Student: The target is NrdI, a bacterial protein, and the binder is a nanobody. Where do they meet?

Target sequence: MLIVYASKTGNVERFVRKLPAPRLLRICTGEEEVSEPCVLLTYTTGLGQVPPEVERFARRNQTHIRAVAASGNRNWGSNYAKAADRLAASFGFKVIHKFELSGRTEDVTRFWEGVRALALPRA

Starting nanobody: QVQLVESGGGLVQAGGSLRLSCTASGRTGSIAEMAWFRQAPGKERDRVSAIWFADDDIWYHDSVKGRFTISRDNAKNTVYLQMNSLKPEDTAVYYCAATVLDLGPDGTFSEYWGQGTQVTVSS

Computed backbone of the complex, before any changes:
Amino acid sequence: MLIVYASKTGNVERFVRKLPAPRLLRICTGEEEVSEPCVLLTYTTGLGQVPPEVERFARRNQTHIRAVAASGNRNWGSNYAKAADRLAASFGFKVIHKFELSGRTEDVTRFWEGVRALALPRA
Amino acid sequence: QVQLVESGGGLVQAGGSLRLSCTASGRTGSIAEMAWFRQAPGKERDRVSAIWFADDDIWYHDSVKGRFTISRDNAKNTVYLQMNSLKPEDTAVYYCAATVLDLGPDGTFSEYWGQGTQVTVSS
Repeated sequence: MLIVYASKTGNVERFVRKLPAPRLLRICTGEEEVSEPCVLLTYTTGLGQVPPEVERFARRNQTHIRAVAASGNRNWGSNYAKAADRLAASFGFKVIHKFELSGRTEDVTRFWEGVRALALPRA
Repeated sequence: QVQLVESGGGLVQAGGSLRLSCTASGRTGSIAEMAWFRQAPGKERDRVSAIWFADDDIWYHDSVKGRFTISRDNAKNTVYLQMNSLKPEDTAVYYCAATVLDLGPDGTFSEYWGQGTQVTVSS
């Protein structure tokens, strides 16, 4: 599975390094192109916005993006990891996980559970 | 391993209606999502509506909310897009897409596309 990510302060970068042997693509400009299904991981700006390079990537590659997850800070209340919700609203991506800062080992487990749940009924 | 066949496109006057159908065949039991995309000349291919099979979650792009309705018939492996109150800006090739999630250890997405059906809305 291809994981495409953006990271500003290293939080998302540290999270993806916890994943077992993933195929990774880092978003630098937002003009990167993919030709296969992927999951998008992003950071959230301080006002809960989607980073500009992430929005550009999402618009360009929306046909391949199946799910989104976001890093956030719970101290921002309603803006916690809101970039994922904005991407879901704009492009129809499924939000599979939100994690705080660089995440914990259990966030890796919950991320993969979120991916698998796309194929399984929610009770 | 999944084949998609669209039908129902055509020429219609503004204010009119069309119903698109997309029938999936092959190994359809692993389909996690079916979606409609559209592409107007010179534009990106944009997601219009989607339905996730695990929880029947439905998404519409803001430009079609209240006018388009996605539905599915599980017995026929068919997804429909009812398009009402059509506008010239709805003119595009409409594509059906399916996302298959393979629940192996790595969680693999596969994407399948129909060949597209033309919708033309005259003023």

Tutor: The site spans the target's C-terminal helix, two other helical stretches and nearby loops. Every structure and change in binding here is computed rather than measured. Numbering runs sequentially along each chain, not by an antibody scheme. Each mutant is built on and compared with the reference, the best design so far.

Student: Estimate whether E33N improves, impairs or maintains binding.

Tutor: It likely impairs binding severely. In CDR1, E33 only grazes target R66, yet with asparagine no reliable pose emerges. Losing a negative charge near that arginine may matter.

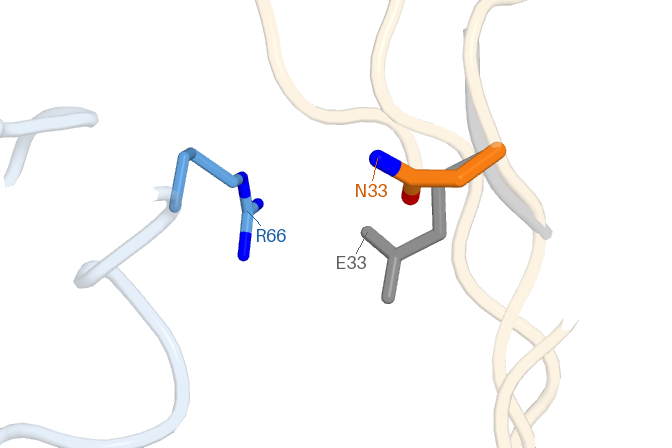
E33N overlaid on the reference pose near target R66, with the old side chain gray, the new one orange and the target blue. In every panel, a dashed line is a polar contact in that particular model; only those that persist from model to model count as bonds in the text.

Student: Is E111D a weaker or stronger partner?

Tutor: Much weaker, by prediction. In CDR3, E111 rests against target P37, hydrogen-bonds to H64 and forms a salt bridge with R66. The shorter aspartate keeps only the bridge, suggesting that charge alone is insufficient.

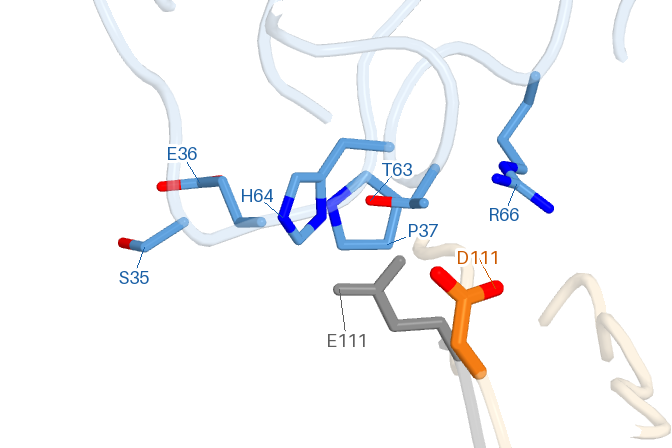
E111D beside target P37, H64 and R66.

Student: Where does A32K stand relative to the reference?

Tutor: Far behind in predicted binding. CDR1's A32 lightly touches target L118 and A119, and lysine leaves the pose uncertain. A long, charged side chain probably fits poorly beside these nonpolar residues.

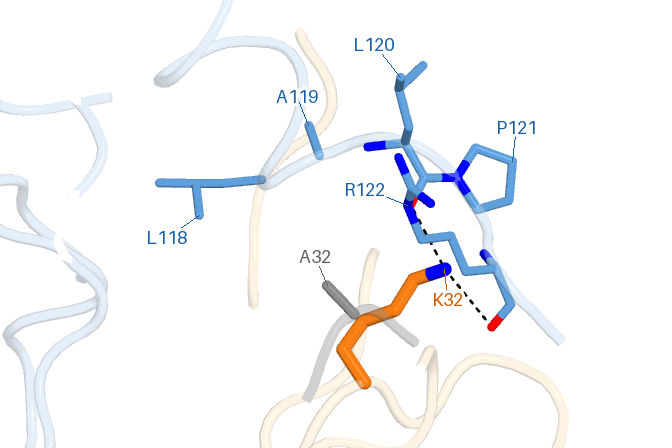
A32K near target L118, A119 and L120.

Student: Would S30L/M34V count as affinity-maturing?

Tutor: No, it erodes predicted affinity. Neither CDR1 position touches the target consistently, before or after, so contacts don't explain the decline.

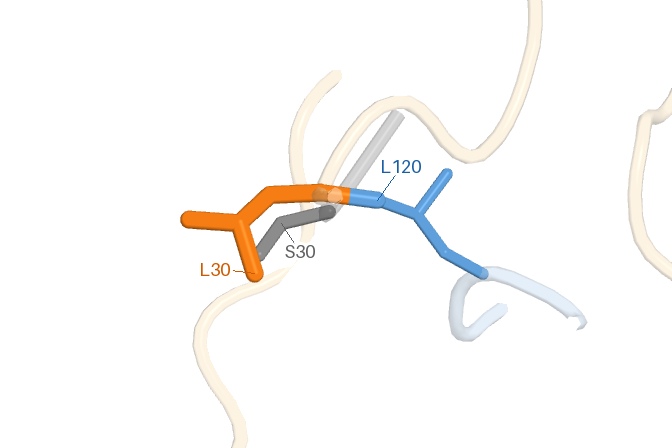
S30L with target L120.

Student: Is binding preserved, improved or reduced following A32H?

Tutor: Sharply reduced, in the model. Alanine's light touch on target L118 and A119 gives way to an unsettled pose. As with lysine, bulk may be the problem.

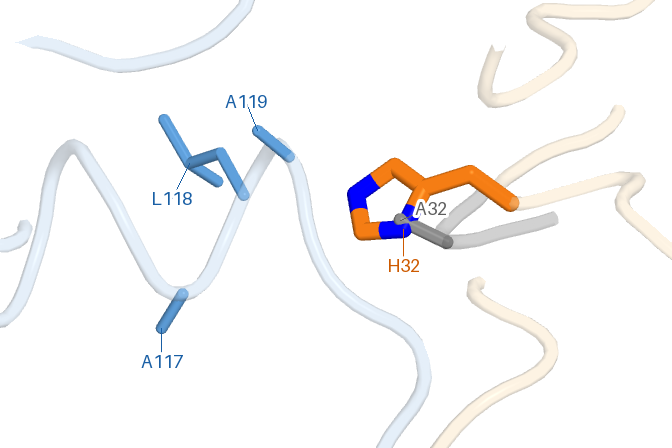
A32H near target A117, L118 and A119.

Student: Estimate what L103V/E111I does to binding.

Tutor: It likely impairs it. CDR3's L103 covers target R116, A119 and L120, whereas valine reaches only A119. Isoleucine at 111 still leans on target H64 but cannot make glutamate's polar bonds. Elsewhere, binder E33 gains a salt bridge to target R66, while binder T99 loses R66 and binder D55 loses target K94. The blame cannot be assigned to either mutation alone.

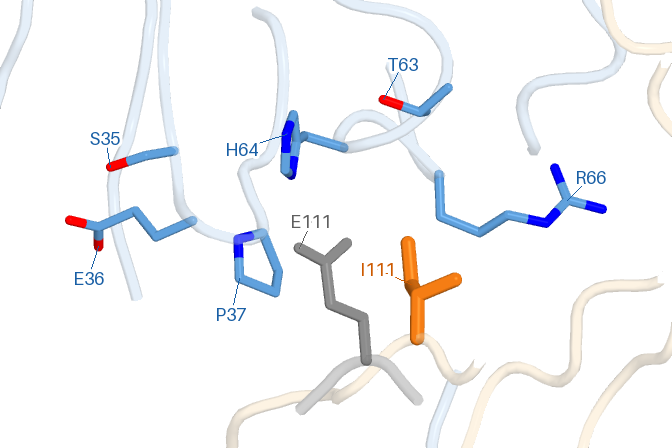
E111I beside target P37, H64 and R66.

Student: Is L101V/S110A a weaker or stronger partner?

Tutor: Neither, the prediction suggests. CDR3's L101 contacts target V115, R116, L118 and A119, and valine retains just A119. Position 110 brushes target P37 either way. The contacts don't explain this tolerance, and the reference stays.

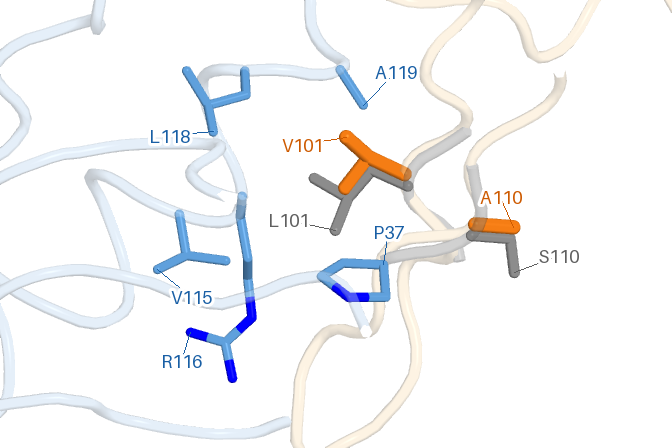
L101V/S110A with target P37, V115 and A119.

Student: Where does S30L/A32S stand?

Tutor: Ahead in predicted binding, so it becomes the reference. Position 30 still has no lasting contact, and serine grazes target L118 and A119 as alanine does. Staying small at 32 seems acceptable, but the contacts reveal neither the cause of the gain nor which mutation supplies it.

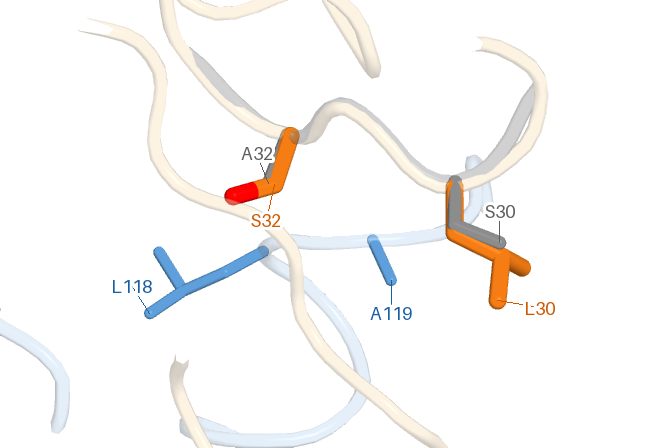
S30L/A32S with target L118 and A119.

Student: Would W59Y/G104K mature affinity?

Tutor: No, computed affinity falls steeply. CDR2's W59 hydrogen-bonds to the backbone of target A88 and A89 and lies against S90, F91 and G92. Tyrosine keeps only F91 and G92. Losing the indole's hydrogen bonds is a plausible cause, though G104K could alter CDR3's shape even without a steady target contact.

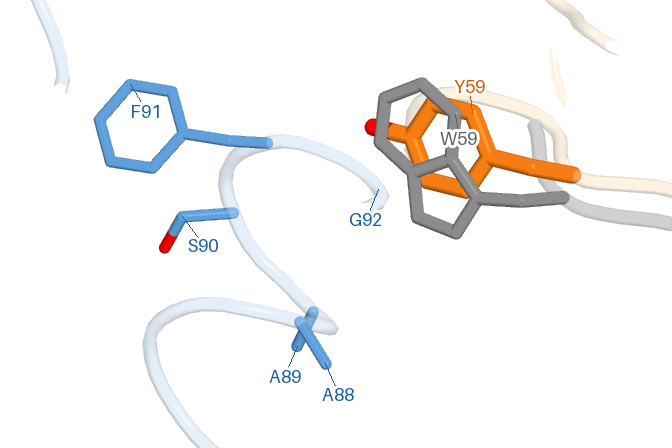
W59Y beside target A88 through G92.

Student: Is binding preserved, improved or reduced following F53Y/D56G?

Tutor: Improved, by prediction, and both CDR2 mutations join the reference. Tyrosine settles against target L120, where phenylalanine has no stable contact. Position 56 stays unengaged, though glycine might ease the loop's turn. Either could contribute.

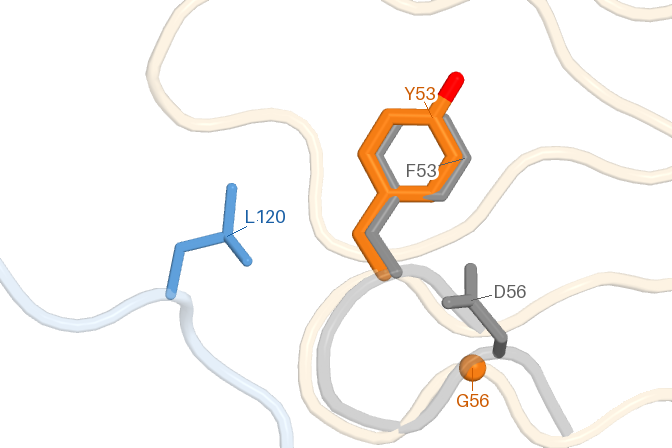
F53Y/D56G with target L120.

Student: Estimate the effect of L30I/E111T.

Tutor: It is expected to impair binding badly. In this reference, E111 sits against target P37 and hydrogen-bonds to H64, whereas threonine merely skims R66. Position 30 holds no contact either way, making 111 the likelier cause.

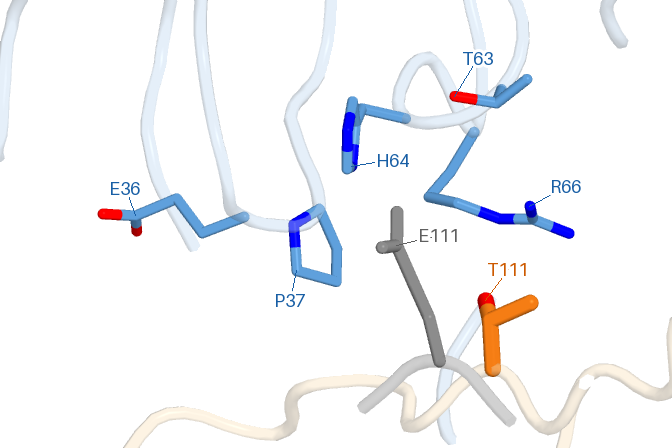
E111T beside target P37, H64 and R66.

Student: Is L30F/E33W a weaker or stronger partner?

Tutor: Far weaker in the model, with no dependable pose. Beforehand, only E33 of the pair brushes the target, at R66. Tryptophan removes its charge, as asparagine does, and adds bulk, though L30F may share responsibility.

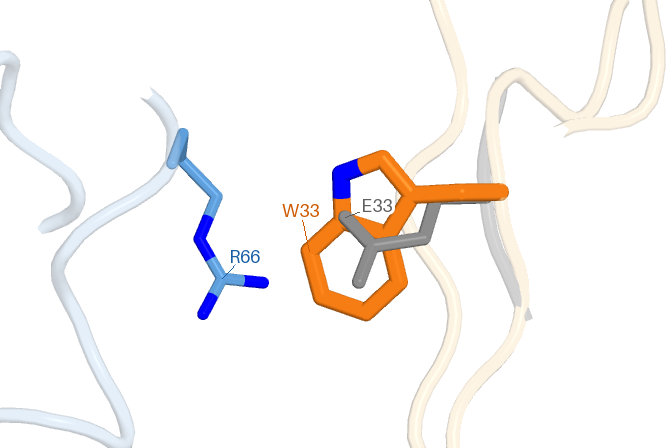
E33W overlaid on the reference pose near target R66.

Student: Where does F109Q/S110I stand?

Tutor: Far behind the reference, as computed. CDR3's F109 nestles among target M1, P37, R66 and L118, while S110 just reaches P37. The mutant cannot be placed confidently, perhaps because the aromatic ring is gone, but this pair doesn't separate the two effects.

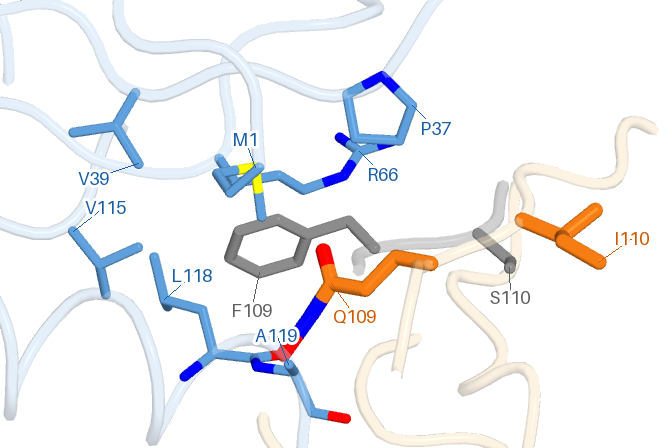
F109Q/S110I among target M1, P37, R66 and L118.

Student: Would F109Y/E111P be affinity-maturing?

Tutor: No, predicted affinity drops greatly, and no convincing pose remains. Tyrosine brings a hydroxyl into F109's largely nonpolar pocket. Proline removes the side chain that bonds to target H64 and constrains the backbone. Either might be damaging.

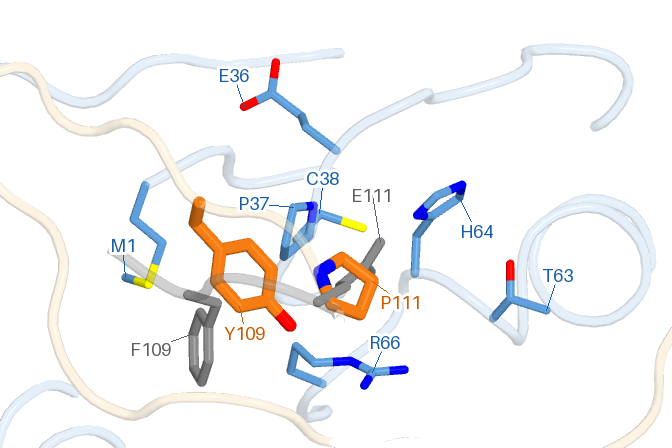
F109Y/E111P overlaid on the reference pose near target M1, P37, H64 and R66.

Student: Is binding preserved, improved or reduced following L101E?

Tutor: Heavily reduced, by prediction. Leucine lies along target V115, L118 and A119, while glutamate yields no trustworthy pose. Since valine is tolerated in L101V/S110A, this patch probably accepts a smaller hydrophobic group but resists a buried charge.

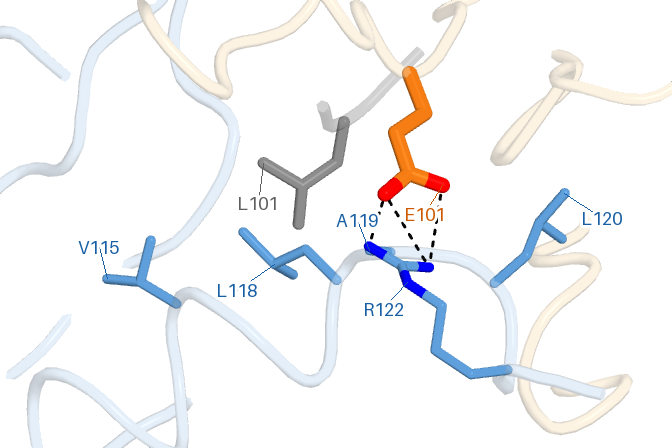
L101E beside target V115, L118 and A119.

Student: Estimate the effect of F109Q alone.

Tutor: It likely impairs binding severely. Without the ring between target M1, P37, R66 and L118, the pose is again uncertain. So F109Q suffices without S110I, presumably because a flexible amide cannot replace that hydrophobic packing.

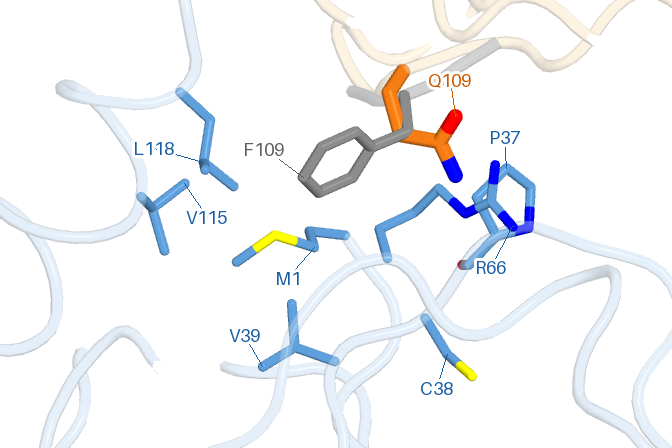
F109Q overlaid on the reference pose among target M1, P37, R66 and L118.

Student: Is G107F a weaker or stronger partner?

Tutor: Stronger, by prediction, and it becomes the reference. Glycine at this CDR3 position scarcely meets target M1, whereas phenylalanine lies against W112, V115 and R116, probably burying more of the target's C-terminal helix. Binder S32 and L103 also gain packing against target A119 and L120 respectively, although binder L101 loses target L118.

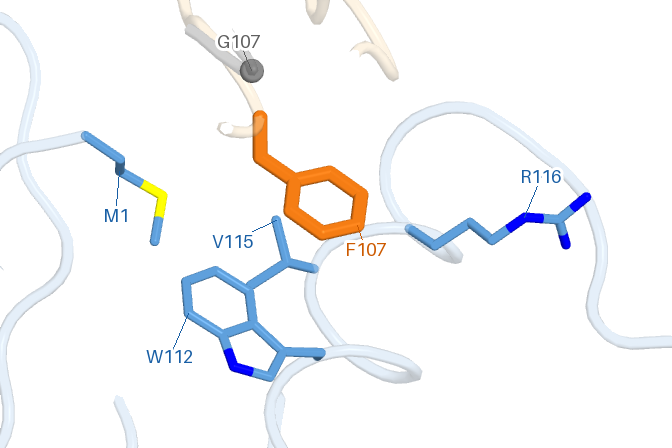
G107F with target M1, W112, V115 and R116.

Student: Which design is best overall?

Tutor: The one carrying S30L/A32S/F53Y/D56G/G107F. It is predicted to bind far better than the start, with a confidently modelled interface.

Final nanobody: QVQLVESGGGLVQAGGSLRLSCTASGRTGLISEMAWFRQAPGKERDRVSAIWYADGDIWYHDSVKGRFTISRDNAKNTVYLQMNSLKPEDTAVYYCAATVLDLGPDFTFSEYWGQGTQVTVSS

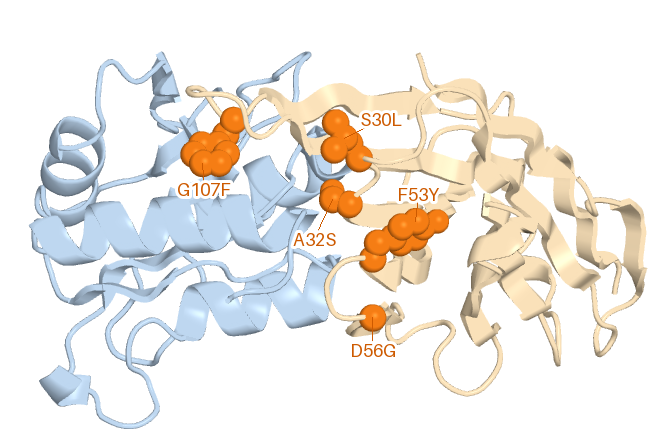
The final complex, with the target pale blue, the binder pale orange and side chains that differ from the start as orange spheres.

Student: What does this target want from a binder?

Tutor: The predictions favor a hydrophobic CDR3 face: binder L101, L103 and F107 along the target's C-terminal helix, and F109 in the pocket by target M1, P37 and L118.

Polar contacts surround that face. Glutamate is the best residue tried at binder 111, where it reaches target H64. Binder W59 bonds to the target backbone at A88 and A89, binder T99 bonds to target R66, and binder D55 and D57 pair with target K94. The framework meets target Q62 and T63, though it, T99 and those aspartates go untested.

The predictions also favor a small residue at binder 32 and keeping glutamate at 33, while S30L/A32S and F53Y/D56G are supported only as pairs. They argue against bulk at 32, a negative charge at 101, a polar replacement for F109, and mutations that give up the hydrogen bonds of W59 or E111.